Engineer: The target is a cyclin N-terminal domain-containing protein from Mucorineae: MEELMKTKRPIRTTATAIIYYHRFKAFISEKEKVIHVDGSINAEDAINANEELLATTCLQLACKATEVPRKVRDLVNVGYRYYHSDGSTLDVDESYFKMRASLVTTELLLVRALGFDLEVELPFAYCLNVLRGLASIRYFMMDETKKYSRKQQHYPPAQKEIWKRMETDMSPEMSAIARLAWVYIWDSLCSPKIALSHPVPVIGLGCLYLALRTLQTEMSMNMNEYVDLWGASENMSVQAVRDFITDFLEFHDRISLSESQ

The starting minibinder is: SEEELEELTEELYEELYEEFVKREGKDSPMTKKVKENKDVVKVLIKQALLKTGFNVTIEELVKLIKKVFGFSAKFPLYNFAMEFFDNN

Here is the predicted structure of the unmutated complex.
Amino acid sequence: MEELMKTKRPIRTTATAIIYYHRFKAFISEKEKVIHVDGSINAEDAINANEELLATTCLQLACKATEVPRKVRDLVNVGYRYYHSDGSTLDVDESYFKMRASLVTTELLLVRALGFDLEVELPFAYCLNVLRGLASIRYFMMDETKKYSRKQQHYPPAQKEIWKRMETDMSPEMSAIARLAWVYIWDSLCSPKIALSHPVPVIGLGCLYLALRTLQTEMSMNMNEYVDLWGASENMSVQAVRDFITDFLEFHDRISLSESQ
Amino acid sequence: SEEELEELTEELYEELYEEFVKREGKDSPMTKKVKENKDVVKVLIKQALLKTGFNVTIEELVKLIKKVFGFSAKFPLYNFAMEFFDNN
Repeated sequence: MEELMKTKRPIRTTATAIIYYHRFKAFISEKEKVIHVDGSINAEDAINANEELLATTCLQLACKATEVPRKVRDLVNVGYRYYHSDGSTLDVDESYFKMRASLVTTELLLVRALGFDLEVELPFAYCLNVLRGLASIRYFMMDETKKYSRKQQHYPPAQKEIWKRMETDMSPEMSAIARLAWVYIWDSLCSPKIALSHPVPVIGLGCLYLALRTLQTEMSMNMNEYVDLWGASENMSVQAVRDFITDFLEFHDRISLSESQ
Repeated sequence: SEEELEELTEELYEELYEEFVKREGKDSPMTKKVKENKDVVKVLIKQALLKTGFNVTIEELVKLIKKVFGFSAKFPLYNFAMEFFDNN
């Protein structure tokens, strides 16, 4: 848990940049249904054709939007090296100032393409909330173990028993389950179909379910019970999670974790 | 035994990590993911050992790891951002 949160890498900034990128590509796709004027390329189409410029602009805007400001020169230099594998050095006077000017213009067009809506909801928080809730439940249940036993049935029957089953399913390697859920969230965010088509809470809970199924040989809880326990506050349907898992598995060519039950 | 499984798992993890270093280099996105997620990789190795009756090859483990970790390692903006923040 702490290790996943302690990094030089601002998770929100990178994820936000990726969402901006996907939303811009979707904007371009919808725009292409319009008949183009003869002999000219729209500014947005020119940006779309320049992956280095688009990616750098998405990251710059995300840095600003998530309050993790970075120097434009550093962004330009790393972007140039990343997208120009020949190892050439960037000419400070000419290429840098041209790219910086292009970034200013492109940022304005990107913000417009995003509909001036720069806030991005991310799945990490929903996954983290479940993990934190499970840790809190386990802590209190360990203390209460001295006062209660299952044979005495002093616990409220539905809620506490469900939480015990969830804790058992995650207990072998909570750190490993959390790490794999993060990997699956990144995979989901890097897929435009998944990132733009599925509700953020569904992505978060779905990735945690997939991590649990991947790292456990047998779960004590089926998908219906899982969604009822953790998805109720979001009015989440089991079908929504099933649809996400189907898309995730098809896109990532993984073994099906279907609930054929 | 439990101690024998853990010892074999650790040996296979180290062999697997060295194989990724050999194939892709120490600094590749995939090799970095294997190093950063050792606990996940070890659980996957243990599961593979138990499932196959301790009859799993390094090539099968490489395929499994690429399947689990491989998609985001290929996305340019993700890797650009990771490289940027590692150095800034």

How does it sit?

Analyst: Binder helix 5 lays L77, F80, F84 and F85 on a largely hydrophobic surface that includes target I18, L59 and V78. Helix 4 rests by target W186 and F251, and helix 3 by target R179 and L215. The structures and all effects on binding come from computation, not experiment.

Engineer: Is complex formation favoured or disfavoured by A81L?

Analyst: Neither, in the prediction, so the start remains the template, our best design so far. Alanine in helix 5 touches target T14 and L59. Leucine also reaches A17 and I18, but binder L77 and F75 lose those respective contacts, possibly offsetting the gain.

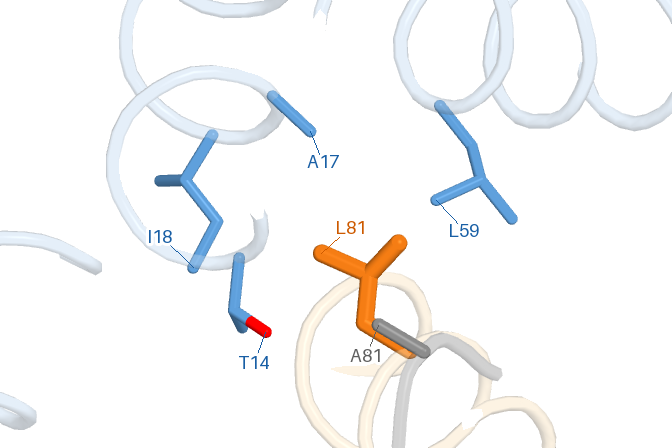
A81L beside target T14, A17, I18 and L59, with the old side chain gray, the new one orange and target residues blue. The close-ups each come from a single predicted structure, whose polar contacts are dashed; some don't hold up in repeat predictions, and the text doesn't count them.

Engineer: Is E36W/D39Q/L44Y tolerated without loss of affinity?

Analyst: No, predicted affinity falls sharply. Binder E36 and D39 form salt bridges with target R9 and R179, and both disappear. Tyrosine at 44 trades target L215 for L180, T214 and a hydrogen bond to Y184. Lost charge pairing is a plausible cause, though no change is isolated.

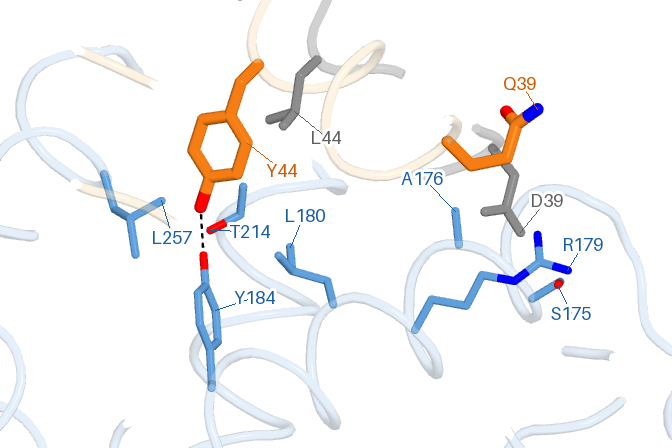
L44Y and D39Q with target R179, L180, Y184 and T214.

Engineer: Does Q47T/F75N/P76F reduce affinity?

Analyst: Yes, it reduces predicted affinity. The shorter threonine loses glutamine's hydrogen bonds to the target backbone at T214 and L215. Loop residue 75 gives up target I18, Y21 and H22, keeping C190, while residue 76 moves from target Y83 to Y82. Any of these could contribute.

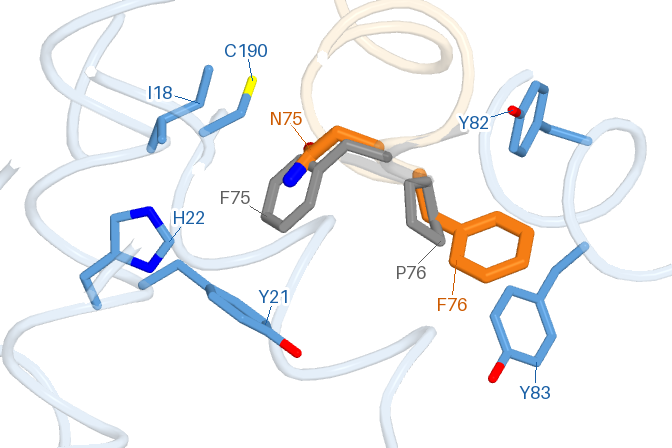
F75N and P76F with target I18, Y21, H22, Y82, Y83 and C190.

Engineer: Does T9V/F71I/N88Q bind more tightly or more loosely than the template?

Analyst: More tightly, as modelled, and it becomes the template. In helix 4, residue 71 exchanges target C190 and S191 for I255, keeping D187, F251 and H252. Terminal residue 88 now hydrogen-bonds target R70 through its side chain instead of its backbone. Binder residue 9 makes no lasting contact either way. The credit cannot be divided.

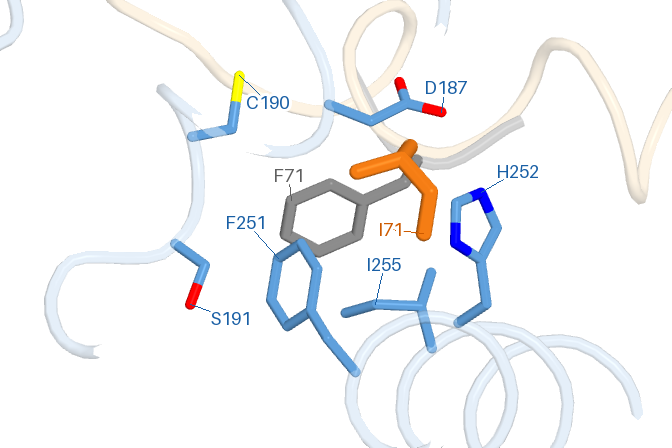
F71I with target D187, C190, S191, F251, H252 and I255.

Engineer: On this template, is A81L predicted to strengthen or weaken binding?

Analyst: To strengthen it, and it is kept. Leucine again adds target A17 and I18. This time binder K66 also pairs with target E259, and binder K67 meets target H252. The same change apparently depends on its background.

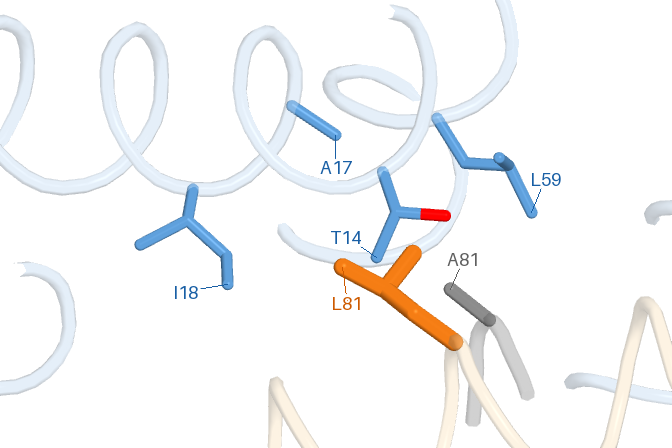
A81L with target T14, A17, I18 and L59.

Engineer: True or false: M82A/E83Q/D86E changes binding very little.

Analyst: False; predicted binding deteriorates. In helix 5, alanine lacks methionine's reach to target W186, and glutamate at 86 loses the salt bridge to target R9 despite retaining the charge. Residue 83 only grazes target Y82 in either form.

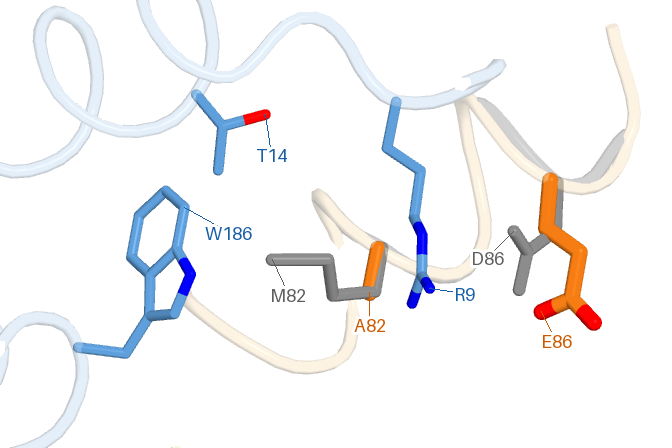
M82A and D86E with target R9, T14 and W186.

Engineer: Is complex formation favoured or disfavoured by I71V?

Analyst: Neither, as computed, so isoleucine stays. Valine, also branched and hydrophobic, meets the same target residues: D187, F251, H252 and I255.

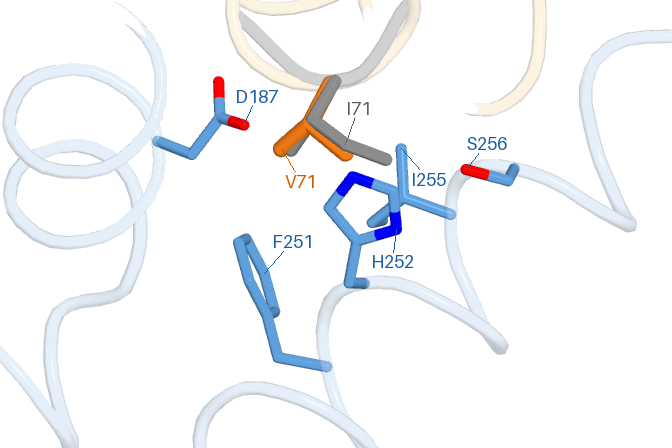
I71V with target D187, F251, H252 and I255.

Engineer: Is V43R tolerated without loss of affinity?

Analyst: No, predicted affinity drops. This helix 3 valine lies against target E173 and L215. Arginine keeps L215 and hydrogen-bonds its backbone, but forms no salt bridge with E173. Confining a long, charged side chain may cost more than the bond returns.

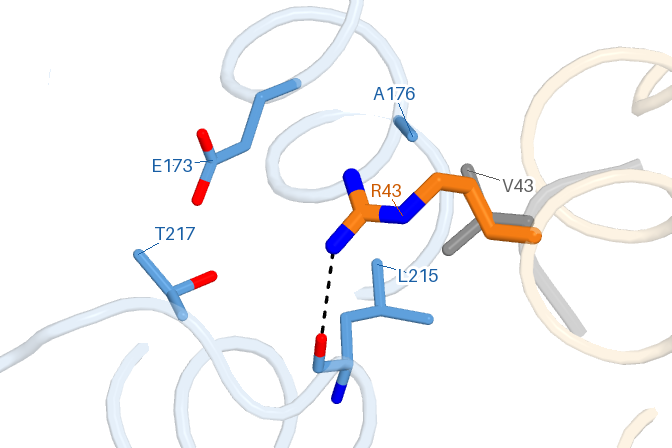
V43R with target E173, A176, L215 and T217.

Engineer: Does E83F reduce affinity?

Analyst: No, predicted affinity stays about level, and the template stands. Glutamate hardly reaches target Y82, whereas phenylalanine rests against V78, R81 and Y82. However, binder F80 loses target V78 and binder M82 loses target W186, perhaps cancelling the benefit.

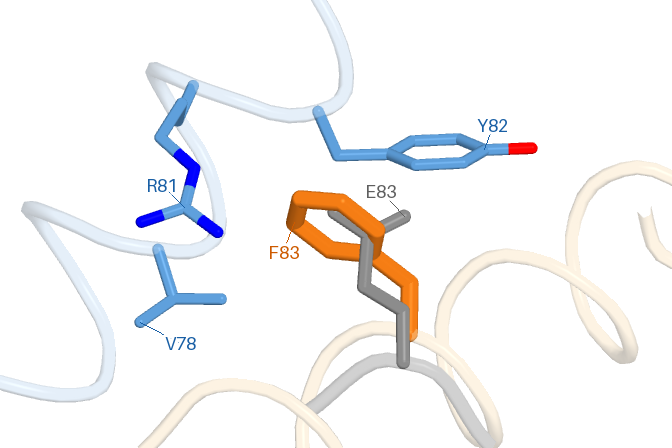
E83F with target V78, R81 and Y82.

Engineer: Does the Y78E variant bind more tightly or more loosely?

Analyst: Far more loosely, in the prediction. The helix 5 tyrosine covers target W186 and C190, which glutamate only brushes. A carboxylate is probably a poor substitute for a ring against this nonpolar patch.

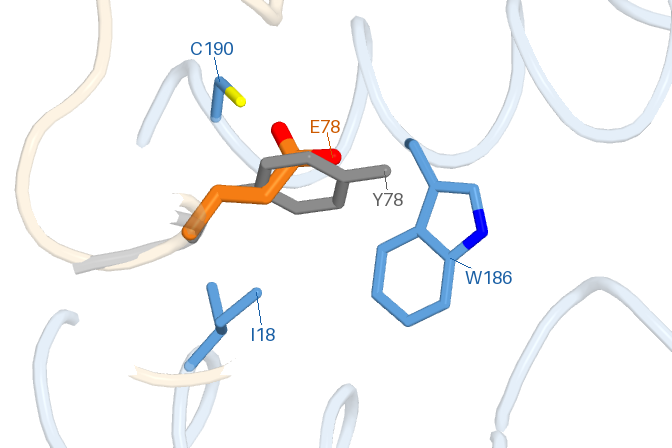
Y78E with target I18, W186 and C190.

Engineer: Is S72T/F75Y/F85V predicted to strengthen or weaken binding?

Analyst: To weaken it greatly. Binder F85 spans target R9, P10, T13 and L59, while valine reaches only P10. Residue 72 trades its backbone hydrogen bond to target D187 for packing, and residue 75 keeps target C190. Losing the ring at 85 looks costly, but this trial does not isolate it.

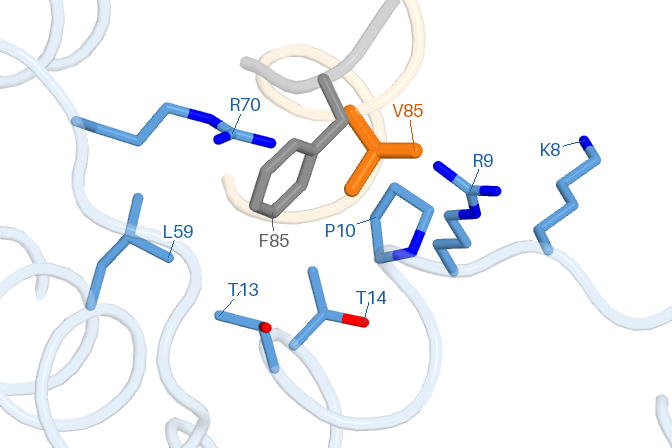
F85V with target R9, P10, T13 and L59.

Engineer: True or false: Q47K/I71F/M82Q changes binding very little.

Analyst: False; modelled binding worsens. Lysine adds a hydrogen bond to target T217, and phenylalanine swaps target H252 for C190. Glutamine at 82 hydrogen-bonds target R9 but leaves W186. The added polar contacts apparently do not cover the losses.

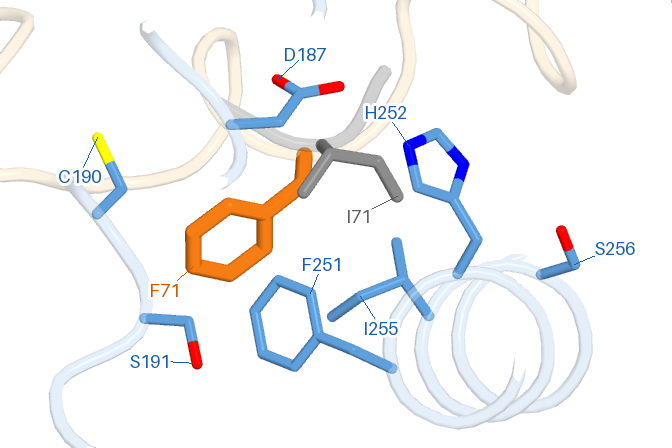
I71F with target D187, C190, F251, H252 and I255.

Engineer: Is complex formation favoured or disfavoured by I71S?

Analyst: Strongly disfavoured, as computed. Serine keeps target D187 and F251 but loses H252 and I255. Since valine suffices here, the site seems to need a hydrophobic side chain with some bulk.

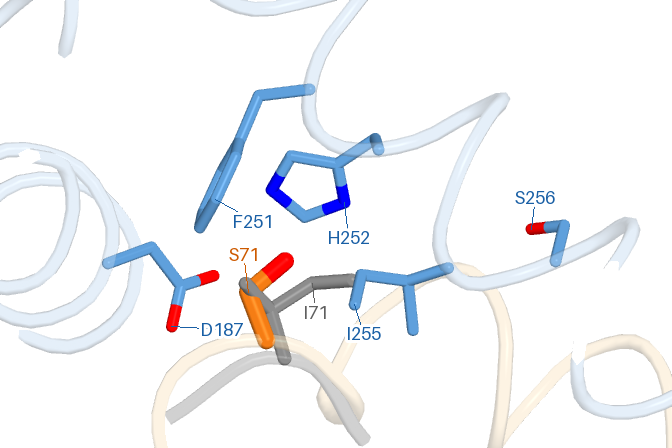
I71S with target D187, F251, H252 and I255.

Engineer: Is F84Y tolerated without loss of affinity?

Analyst: No, affinity is predicted to fall. The helix 5 ring still sits among target L59, R70, L75 and V78, but loses D74. Its new hydroxyl shows no hydrogen bond to the target, so burying it may carry a penalty.

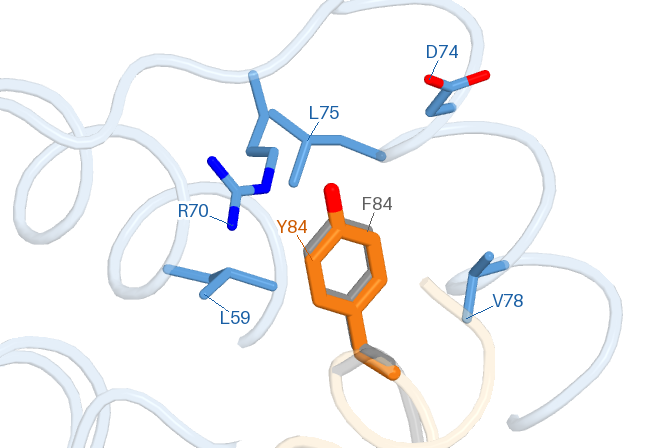
F84Y with target L59, R70, D74, L75 and V78.

Engineer: Does F69L reduce affinity?

Analyst: No, it raises predicted affinity and joins the template. Both side chains touch target V183 from helix 4. Elsewhere, binder S72 gains target W186 and binder K66 loses its salt bridge. These contacts do not clearly explain the improvement.

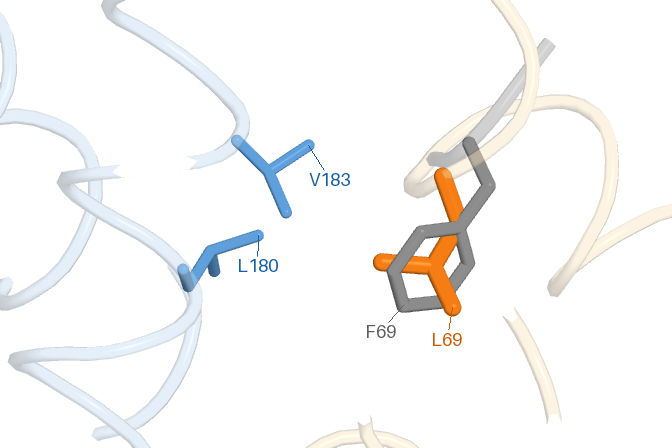
F69L with target L180 and V183.

Engineer: Does P76W/F80N/F85I bind more tightly or more loosely?

Analyst: Far more loosely, as modelled, and the binder shifts position. Binder F80 nestles among target A55, T56, L59, V78, G79, Y82 and Y83; asparagine retains only Y82. Residue 76 loses its backbone hydrogen bond to that tyrosine, and residue 85 leaves target R9, P10 and T13 for R70 and V78. Lost aromatic packing probably contributes.

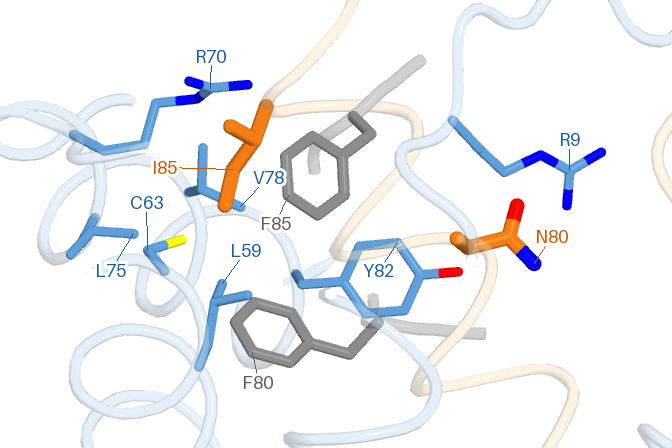
F85I and F80N with target R9, L59, R70, V78 and Y82.

Engineer: Is D39E predicted to strengthen or weaken binding?

Analyst: Neither, so aspartate stays. Both acids hydrogen-bond target S175 and pair with R179 from helix 3, suggesting that this site accommodates either length.

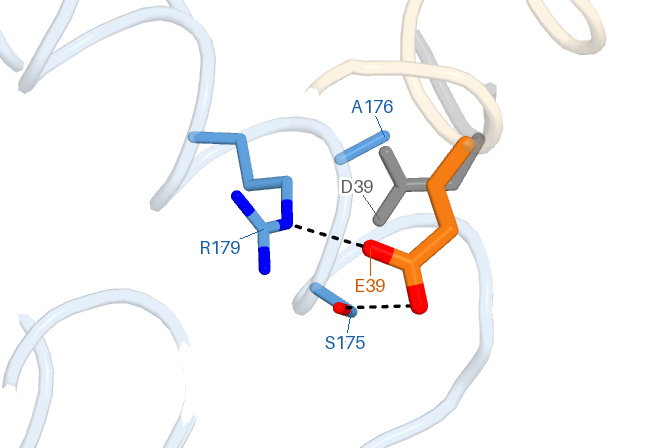
D39E with target S175, A176 and R179.

Engineer: Which design is best overall?

Analyst: The T9V/F69L/F71I/A81L/N88Q variant, predicted to bind far better than the start, with a confidently modelled interface: SEEELEELVEELYEELYEEFVKREGKDSPMTKKVKENKDVVKVLIKQALLKTGFNVTIEELVKLIKKVLGISAKFPLYNFLMEFFDNQ

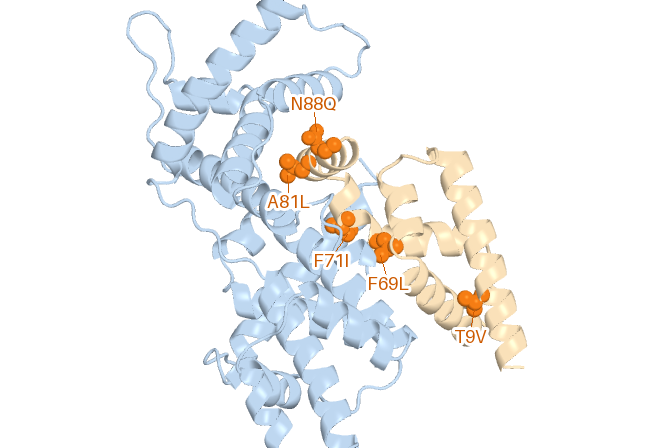
The final complex, with the target pale blue, the binder pale orange and side chains that differ from the start as orange spheres.

Engineer: What does this target want from a binder?

Analyst: The predictions favour a hydrophobic face on binder helices 4 and 5. Single changes support leucine at 69, isoleucine or valine at 71, tyrosine at 78, phenylalanine at 84 and, depending on background, leucine at 81. Grouped changes suggest, less firmly, keeping binder F75, F80, M82 and F85.

Around that face, they appear to favour binder acids at 36 and 86 for target R9, either acid at 39 for target R179, and a side chain at 47 long enough to hydrogen-bond the target backbone. They disfavour arginine at 43, serine at 71, glutamate at 78 and tyrosine at 84, each of which brings charge or polarity to a largely nonpolar contact.